# Shaping a minibinder for a SnoaL-like domain-containing protein

Our target is a SnoaL-like domain-containing protein: MTDTQVSAQQSVAERAIAEHIRLVSSGQIDEWIDLFAPDAVLEFPFAPTGVPGAVQGRDALIAHMNNFPKTFDVKFVDLVFHQSTEPTKAIAEFRSTGRAVTTGKPYEQTCISVVYTDAAGRITRYVDYWNPLVAIEALTPGTDGAGADQVAFGS

We start from this minibinder: SLEAFLKMSKKEQKDFALDFYRRYYPDGDDDLSDDEKILAAAIVLAAFFGIPIYEFLYDLLFN

Modelled complex:
Amino acid sequence: MTDTQVSAQQSVAERAIAEHIRLVSSGQIDEWIDLFAPDAVLEFPFAPTGVPGAVQGRDALIAHMNNFPKTFDVKFVDLVFHQSTEPTKAIAEFRSTGRAVTTGKPYEQTCISVVYTDAAGRITRYVDYWNPLVAIEALTPGTDGAGADQVAFGS
Amino acid sequence: SLEAFLKMSKKEQKDFALDFYRRYYPDGDDDLSDDEKILAAAIVLAAFFGIPIYEFLYDLLFN
């Protein structure tokens, strides 16, 4: 059985997730913003308390994606869609592989995305679930004490 | 929000970083000084806020 038989009838929302993953994985950030409707919101329900839990609108989305590759160098893999009753809503699981840029430490994330589009397939709402403890570990230098000791020389 | 964080005083930013450390570093080194805890959290917070890491850390620890 081939993947082409499974994906013959991808919904507009499923295609939007697949394009999101492809463009981020290939570093095509300038094309990435065109996936989104002008007032789209990207939400982070598991973001650590006190940091931004969402970005909304074209300028904020561009700023977000300009900063993402400065933090993480990743590719997304193992995309699996879960059945949805609506063509403008998609639910997918996937993984990231790669590294945190600032520490060089591995960054292996497990993700769920719930994505809503308009009828034209532009993303109106992207709910991005990821594990914040994995992100914090990848961004934390060395052993627990080593990162704290090393900052005195950092700039 | 980033804007709200940047408007905090340096004391408020340090307190925010210590609170972040307690929430997200389970069983962290209990003997770390407050400055060491602030440093560990600040690196992660700067990444999440998109702040230049060295400027943020310098201001929190040395000013």

Every structure and every change in binding here is a computer prediction, not a measurement.

## Helices 2 and 3 of the binder

Our first mutant changes the binder by Y24T, L39F, F49Y and I53M, and it is a far poorer predicted binder. Originally, Y24 rests against target P48 and I136 and hydrogen-bonds to T49, while F49 meets target V51 and P52. The mutant cannot be placed reliably. Threonine may be too short to replace Y24, but we cannot single it out.

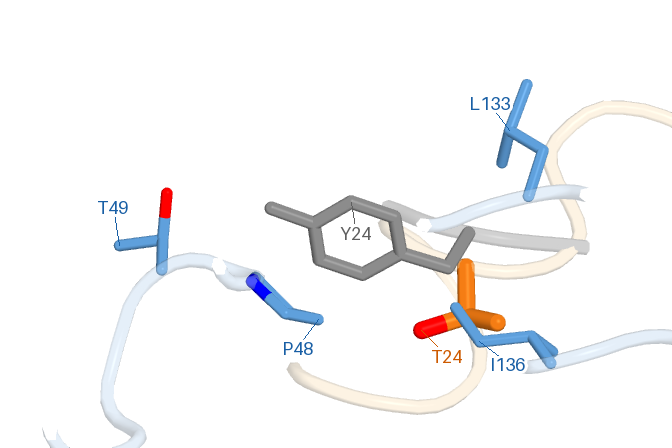
Y24T, with the old side chain gray, the new one orange, and target P48, T49, L133 and I136 blue. Here and below, any dashes link polar atoms that lie close in one sampled model; the text follows the consensus of the predictions, so the two can differ.

Next comes A40R, which is expected to enhance affinity. The alanine, in helix 3, has no lasting contact, whereas arginine hydrogen-bonds to the backbone of target P141. Its length probably brings that loop within reach. Binder A47 and Y54 also gain hydrogen bonds. This mutant becomes the parent, the design we build on and compare against.

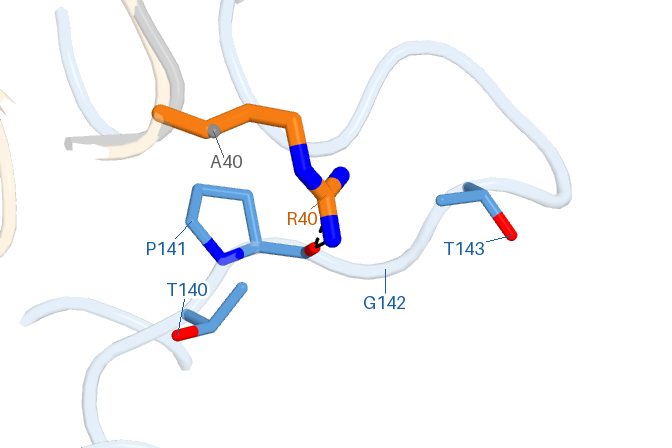
A40R beside target T140, P141, G142 and T143.

S1M, at the binder's N-terminus, is expected to reduce affinity sharply. The serine only grazes target G50, yet with methionine no dependable complex emerges. The contacts do not explain this.

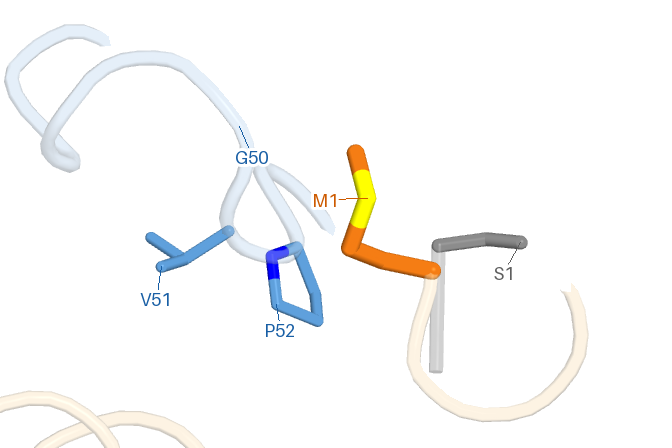
S1M near target G50, V51 and P52.

Now take Y24F alone: a much poorer predicted binder, with no trustworthy placement. Phenylalanine keeps the ring that lies against target P48, L133 and I136, but lacks the hydroxyl. We can infer that the hydrogen bond to the backbone of target T49 helps anchor helix 2.

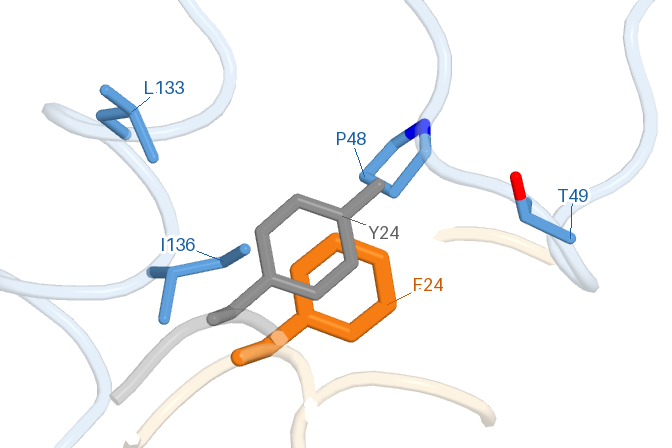
Y24F among target P48, T49, L133 and I136.

Combining Y24W, R40K, I43R and L45F is expected to reduce affinity greatly. Tryptophan also lacks that hydroxyl, lysine shortens the reach toward target P141, and arginine puts a charge where I43 meets target P141 and V151. Any of these could be why the binding geometry becomes uncertain.

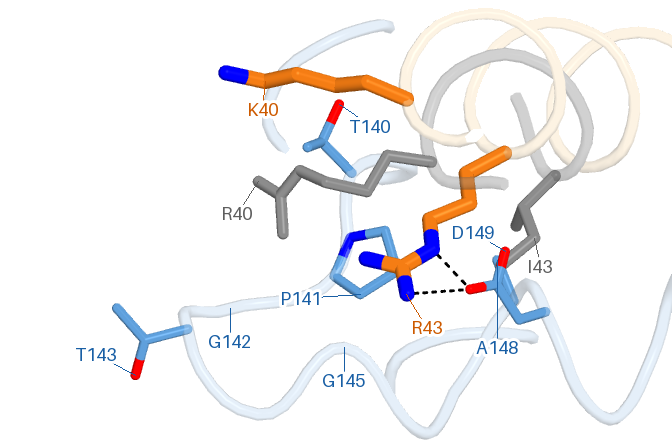
I43R and R40K with target T140, P141, A148 and D149.

With L2F, L39A, R40A and F49W, we get a far poorer predicted binder that finds no convincing fit. Both leucines only brush the target in the parent. Reverting R40 removes its bond to target P141, and tryptophan may crowd target V51 and P52.

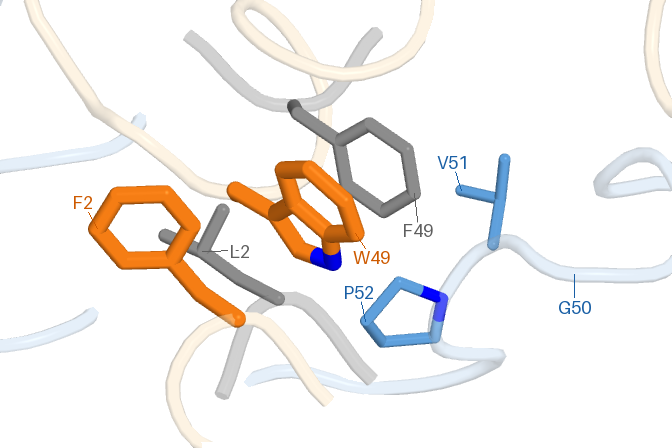
F49W and L2F beside target G50, V51 and P52.

The mutant carrying F16H, Y25F, L39I and R40E is also a much poorer predicted binder. Its position is unresolved, so we reason from the parent. Phenylalanine lacks the hydroxyl Y25 offers target T140, glutamate cannot donate a hydrogen bond to target P141, and histidine makes the contact with target G50 more polar.

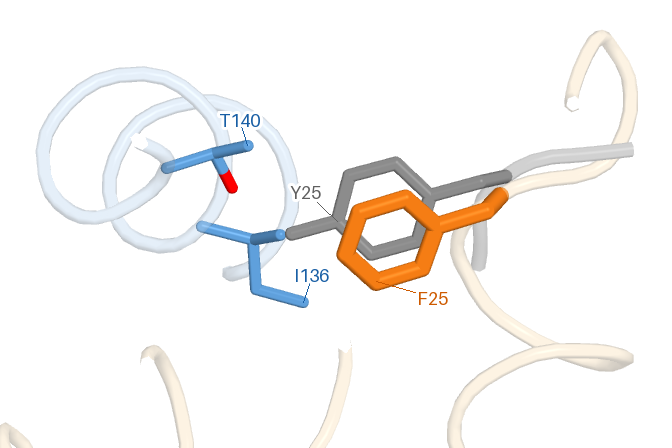
Y25F next to target I136 and T140.

## The rim and the target's loops

Together, I43W, I53R, Y54V and L57I are expected to reduce affinity. Tryptophan keeps the contacts with target P141 and V151 and spreads to others, including T102 and Q150. But V54 loses the tyrosine's bond to the backbone of target G154, I57 leaves target A152, and R40 loses its bond to target P141. The extra packing apparently does not repay those losses.

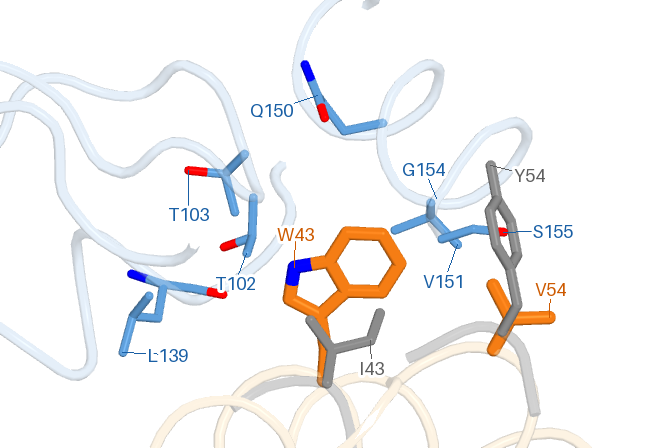
I43W and Y54V with target T102, Q150, V151, G154 and S155.

Now consider S1M, F16Y, L32Y and I43A, which give a better predicted binder. Y16 keeps its contact with target G50 and adds a hydrogen bond to that backbone. M1 settles along target G50 to P52, Y32 reaches target T143, and the smaller A43 still touches target P141, although R40 loses its bond there. Notice that S1M hurts on its own, so context seems to matter. We cannot credit any one mutation, and all four enter the parent.

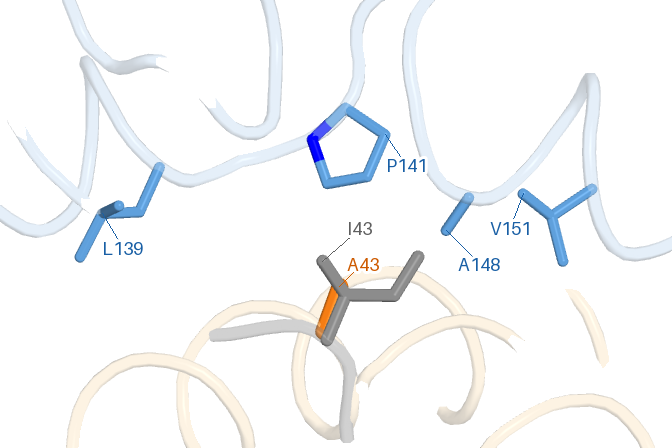
I43A beside target L139, P141, A148 and V151.

I51P, in helix 4, is expected to reduce affinity. Proline touches target K70 and F153, where isoleucine has no stable partner. Elsewhere, though, binder M1 and Y16 stop packing against target G50. Perhaps the rigid proline changes how the binder sits, trading one edge for another.

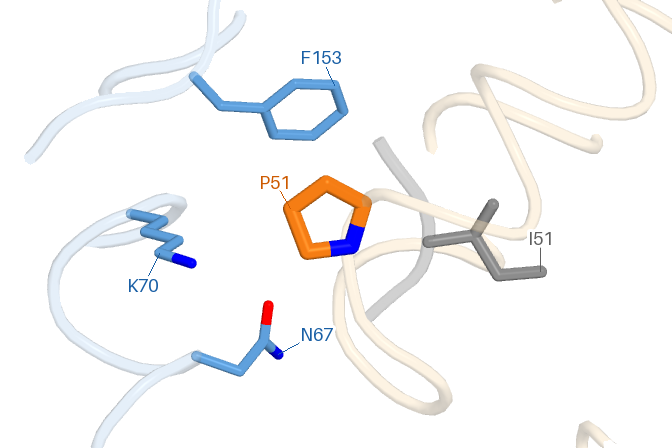
I51P with target N67, K70 and F153.

The next set, K7A, A47G, F49M and P52E, is expected to enhance affinity. Glycine gives up alanine's contact with target L139 but keeps the backbone hydrogen bond to target N67. Flexible methionine takes over against target V51 and P52, while binder positions 7 and 52 stay off the interface. R40 regains its bond to target P141 and A46 meets target F153, so helix 3 may sit more comfortably. All four mutations pass into the parent, their separate effects unknown.

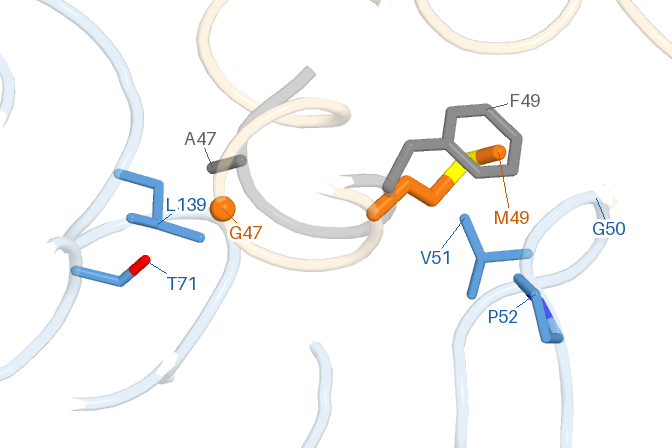
F49M and A47G near target V51, P52, T71 and L139.

## The hydrophobic center and its borders

E36A, F48Q, M49K and I51L make a far poorer predicted binder, with no credible docking. In the parent, F48 nestles among target P48, V51, W130, A135, I136 and L139. Polar glutamine there, and charged lysine next door, probably suit this oily surface badly, although neither is tested alone.

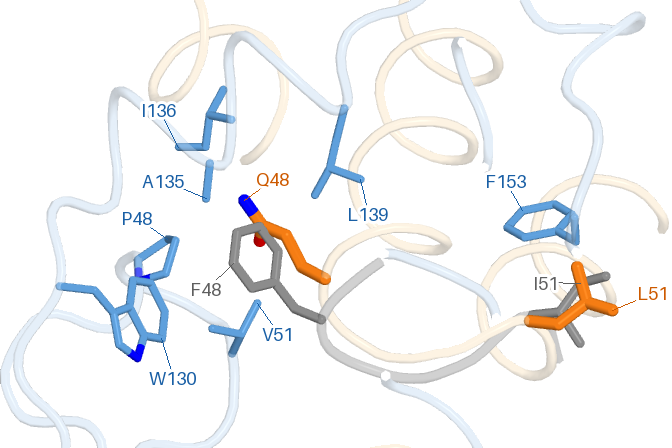
F48Q and I51L with target P48, V51, W130, I136, L139 and F153.

What about Y25I? It is expected to leave affinity about the same. Tyrosine packs against target T140 and hydrogen-bonds to it, while isoleucine merely skims target I136 and T140. That bond seems dispensable here, perhaps offset by a new one from Y24 to target T49. The parent keeps Y25.

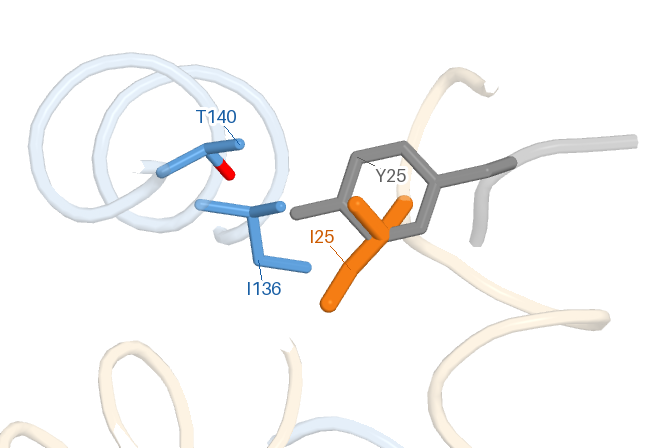
Y25I beside target I136 and T140.

Put D15E, Y25L, R40V and Y54L together and we have a much poorer predicted binder. Position 15 stays clear of the target, but the other three mutations remove hydrogen bonds to target T140, P141 and A148, respectively, and the binder shifts. Since Y25I is tolerated, positions 40 and 54 are the likelier causes.

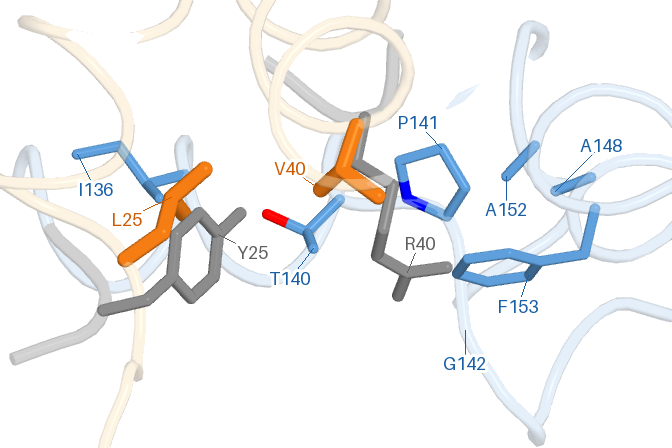
R40V and Y25L with target I136, T140, P141 and A148.

A4E, Y25I, L39A and I51P are expected to reduce affinity substantially. L39 normally lies against target A148 and D149, whereas alanine only brushes V151 nearby. Proline gives up the contact I51 now makes with target F153. With position 4 off the interface and Y25I neutral alone, the loss plausibly comes from this stretch near the target's C-terminus.

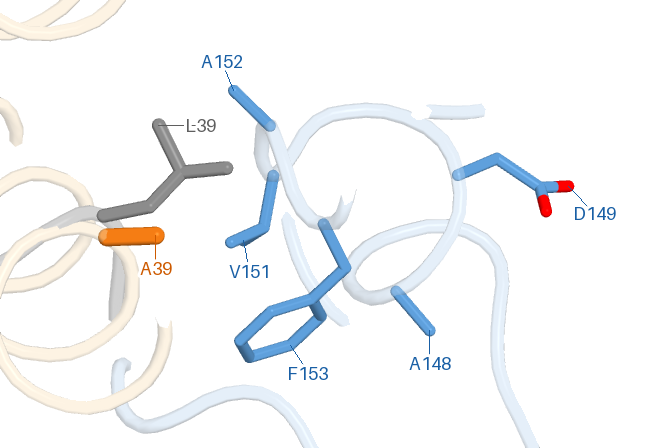
L39A near target A148, D149, V151 and F153.

Our next mutant, with M1S, D31G, I51P and Y54L, is a far poorer predicted binder. Positions 51 and 54 both let go of target F153, and the tyrosine's bond to the backbone of target A148 disappears. Serine hardly reaches target P52, and position 31 has no contact either way. Again, a looser hold on the target's tail may be responsible.

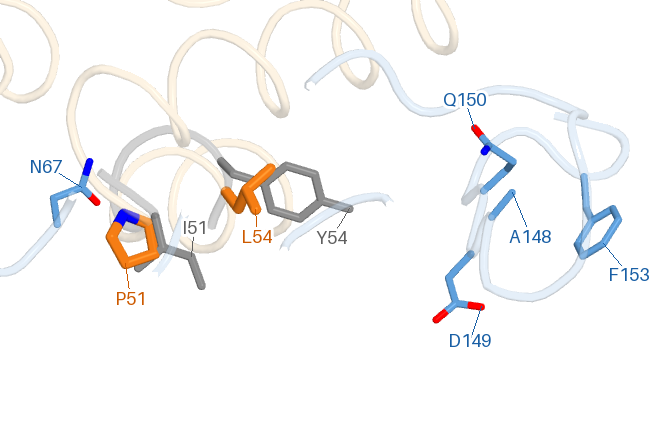
Y54L and I51P with target N67, A148, D149 and F153.

Y24N, V44Y, I51Y and Y54K are expected to reduce affinity severely, and no reliable arrangement is found. V44 fits against target I136, L139 and T140, where tyrosine may simply be too large. The mutant also loses the rings and hydroxyls of Y24 and Y54, so several explanations compete.

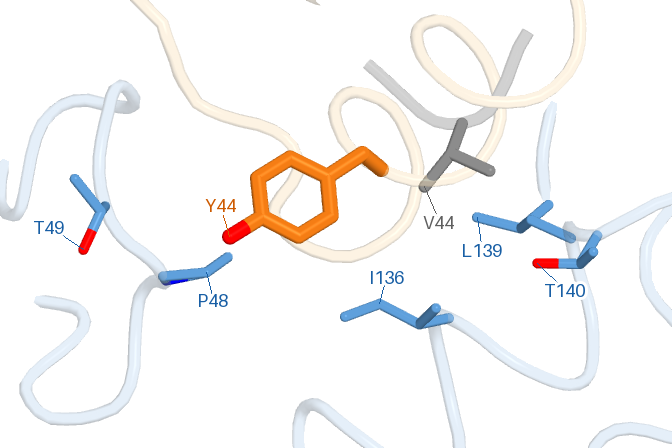
V44Y among target P48, T49, I136, L139 and T140.

Here is V44L by itself: a much poorer predicted binder. Leucine still touches target I136 and L139 but loses T140. Over in helix 2, Y16, F20 and Y24 lose their packing against target G50, I136 and L133, respectively. The longer side chain may push that helix out of position, which would also fit the result with V44Y.

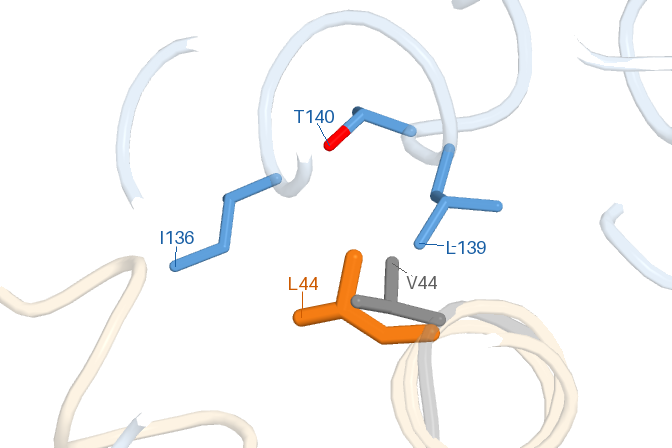
V44L against target I136, L139 and T140.

The combination of M1S, L39A, R40L and Y54A is expected to reduce affinity greatly. Leucine at 40 touches target T140 and A148, but its side chain cannot hydrogen-bond to target P141. A39 trades target A148 and D149 for F153, A54 loses contact, and the binder moves. Nonpolar contacts apparently fail to replace what R40 and Y54 provide.

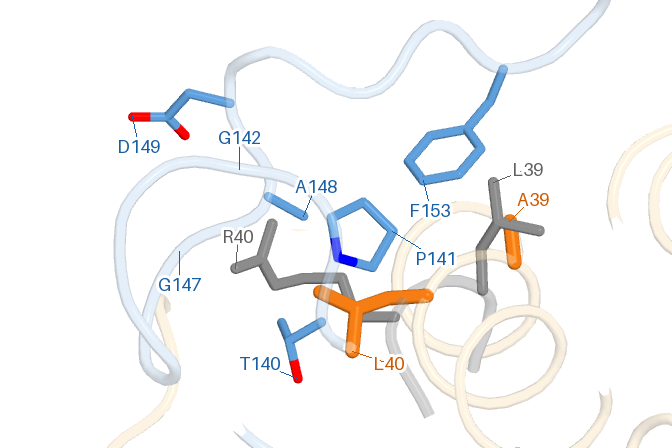
R40L and L39A with target T140, P141, A148, D149 and F153.

## The whole interface

Our best design carries S1M, K7A, F16Y, L32Y, A40R, I43A, A47G, F49M and P52E. It is a far better predicted binder than the start, and its interface is modelled with confidence.

Here is its sequence: MLEAFLAMSKKEQKDYALDFYRRYYPDGDDDYSDDEKILRAAAVLAGFMGIEIYEFLYDLLFN

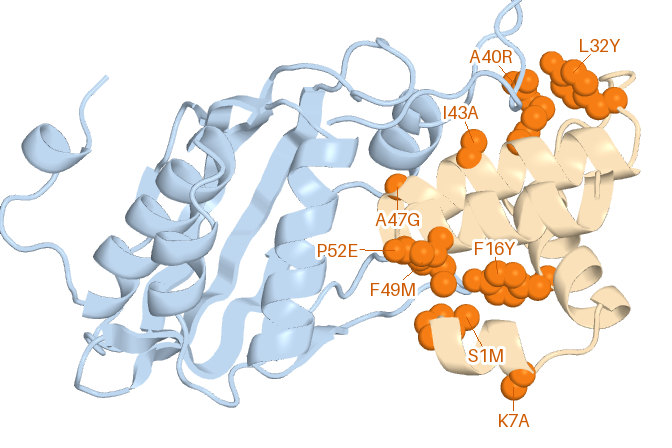
The final complex, with the target pale blue, the binder pale orange, and side chains that differ from the start as orange spheres.

So what does this target want? The predictions favor a closely fitted hydrophobic center: an aromatic F48 in the patch around target W130 and I136, a compact V44 beside it, and a nonpolar residue such as M49 against target V51 and P52.

Around that center, they favor side chains that donate hydrogen bonds to the backbone of the target's loops: binder Y24 to T49, R40 to P141, Y16 to G50 and Y54 to A148. Single mutations support Y24 and R40, while the evidence for the other two comes from combinations. Binder L39 and I51 add nonpolar contacts along the target's tail, small residues are accommodated at 43 and 47, and position 25 can spare its hydrogen bond.

The predictions argue against removing the hydroxyl of Y24, enlarging V44 or placing proline at 51. Less directly, they also disfavor polar residues at 48 and 49, and shorter side chains at 40 and 54.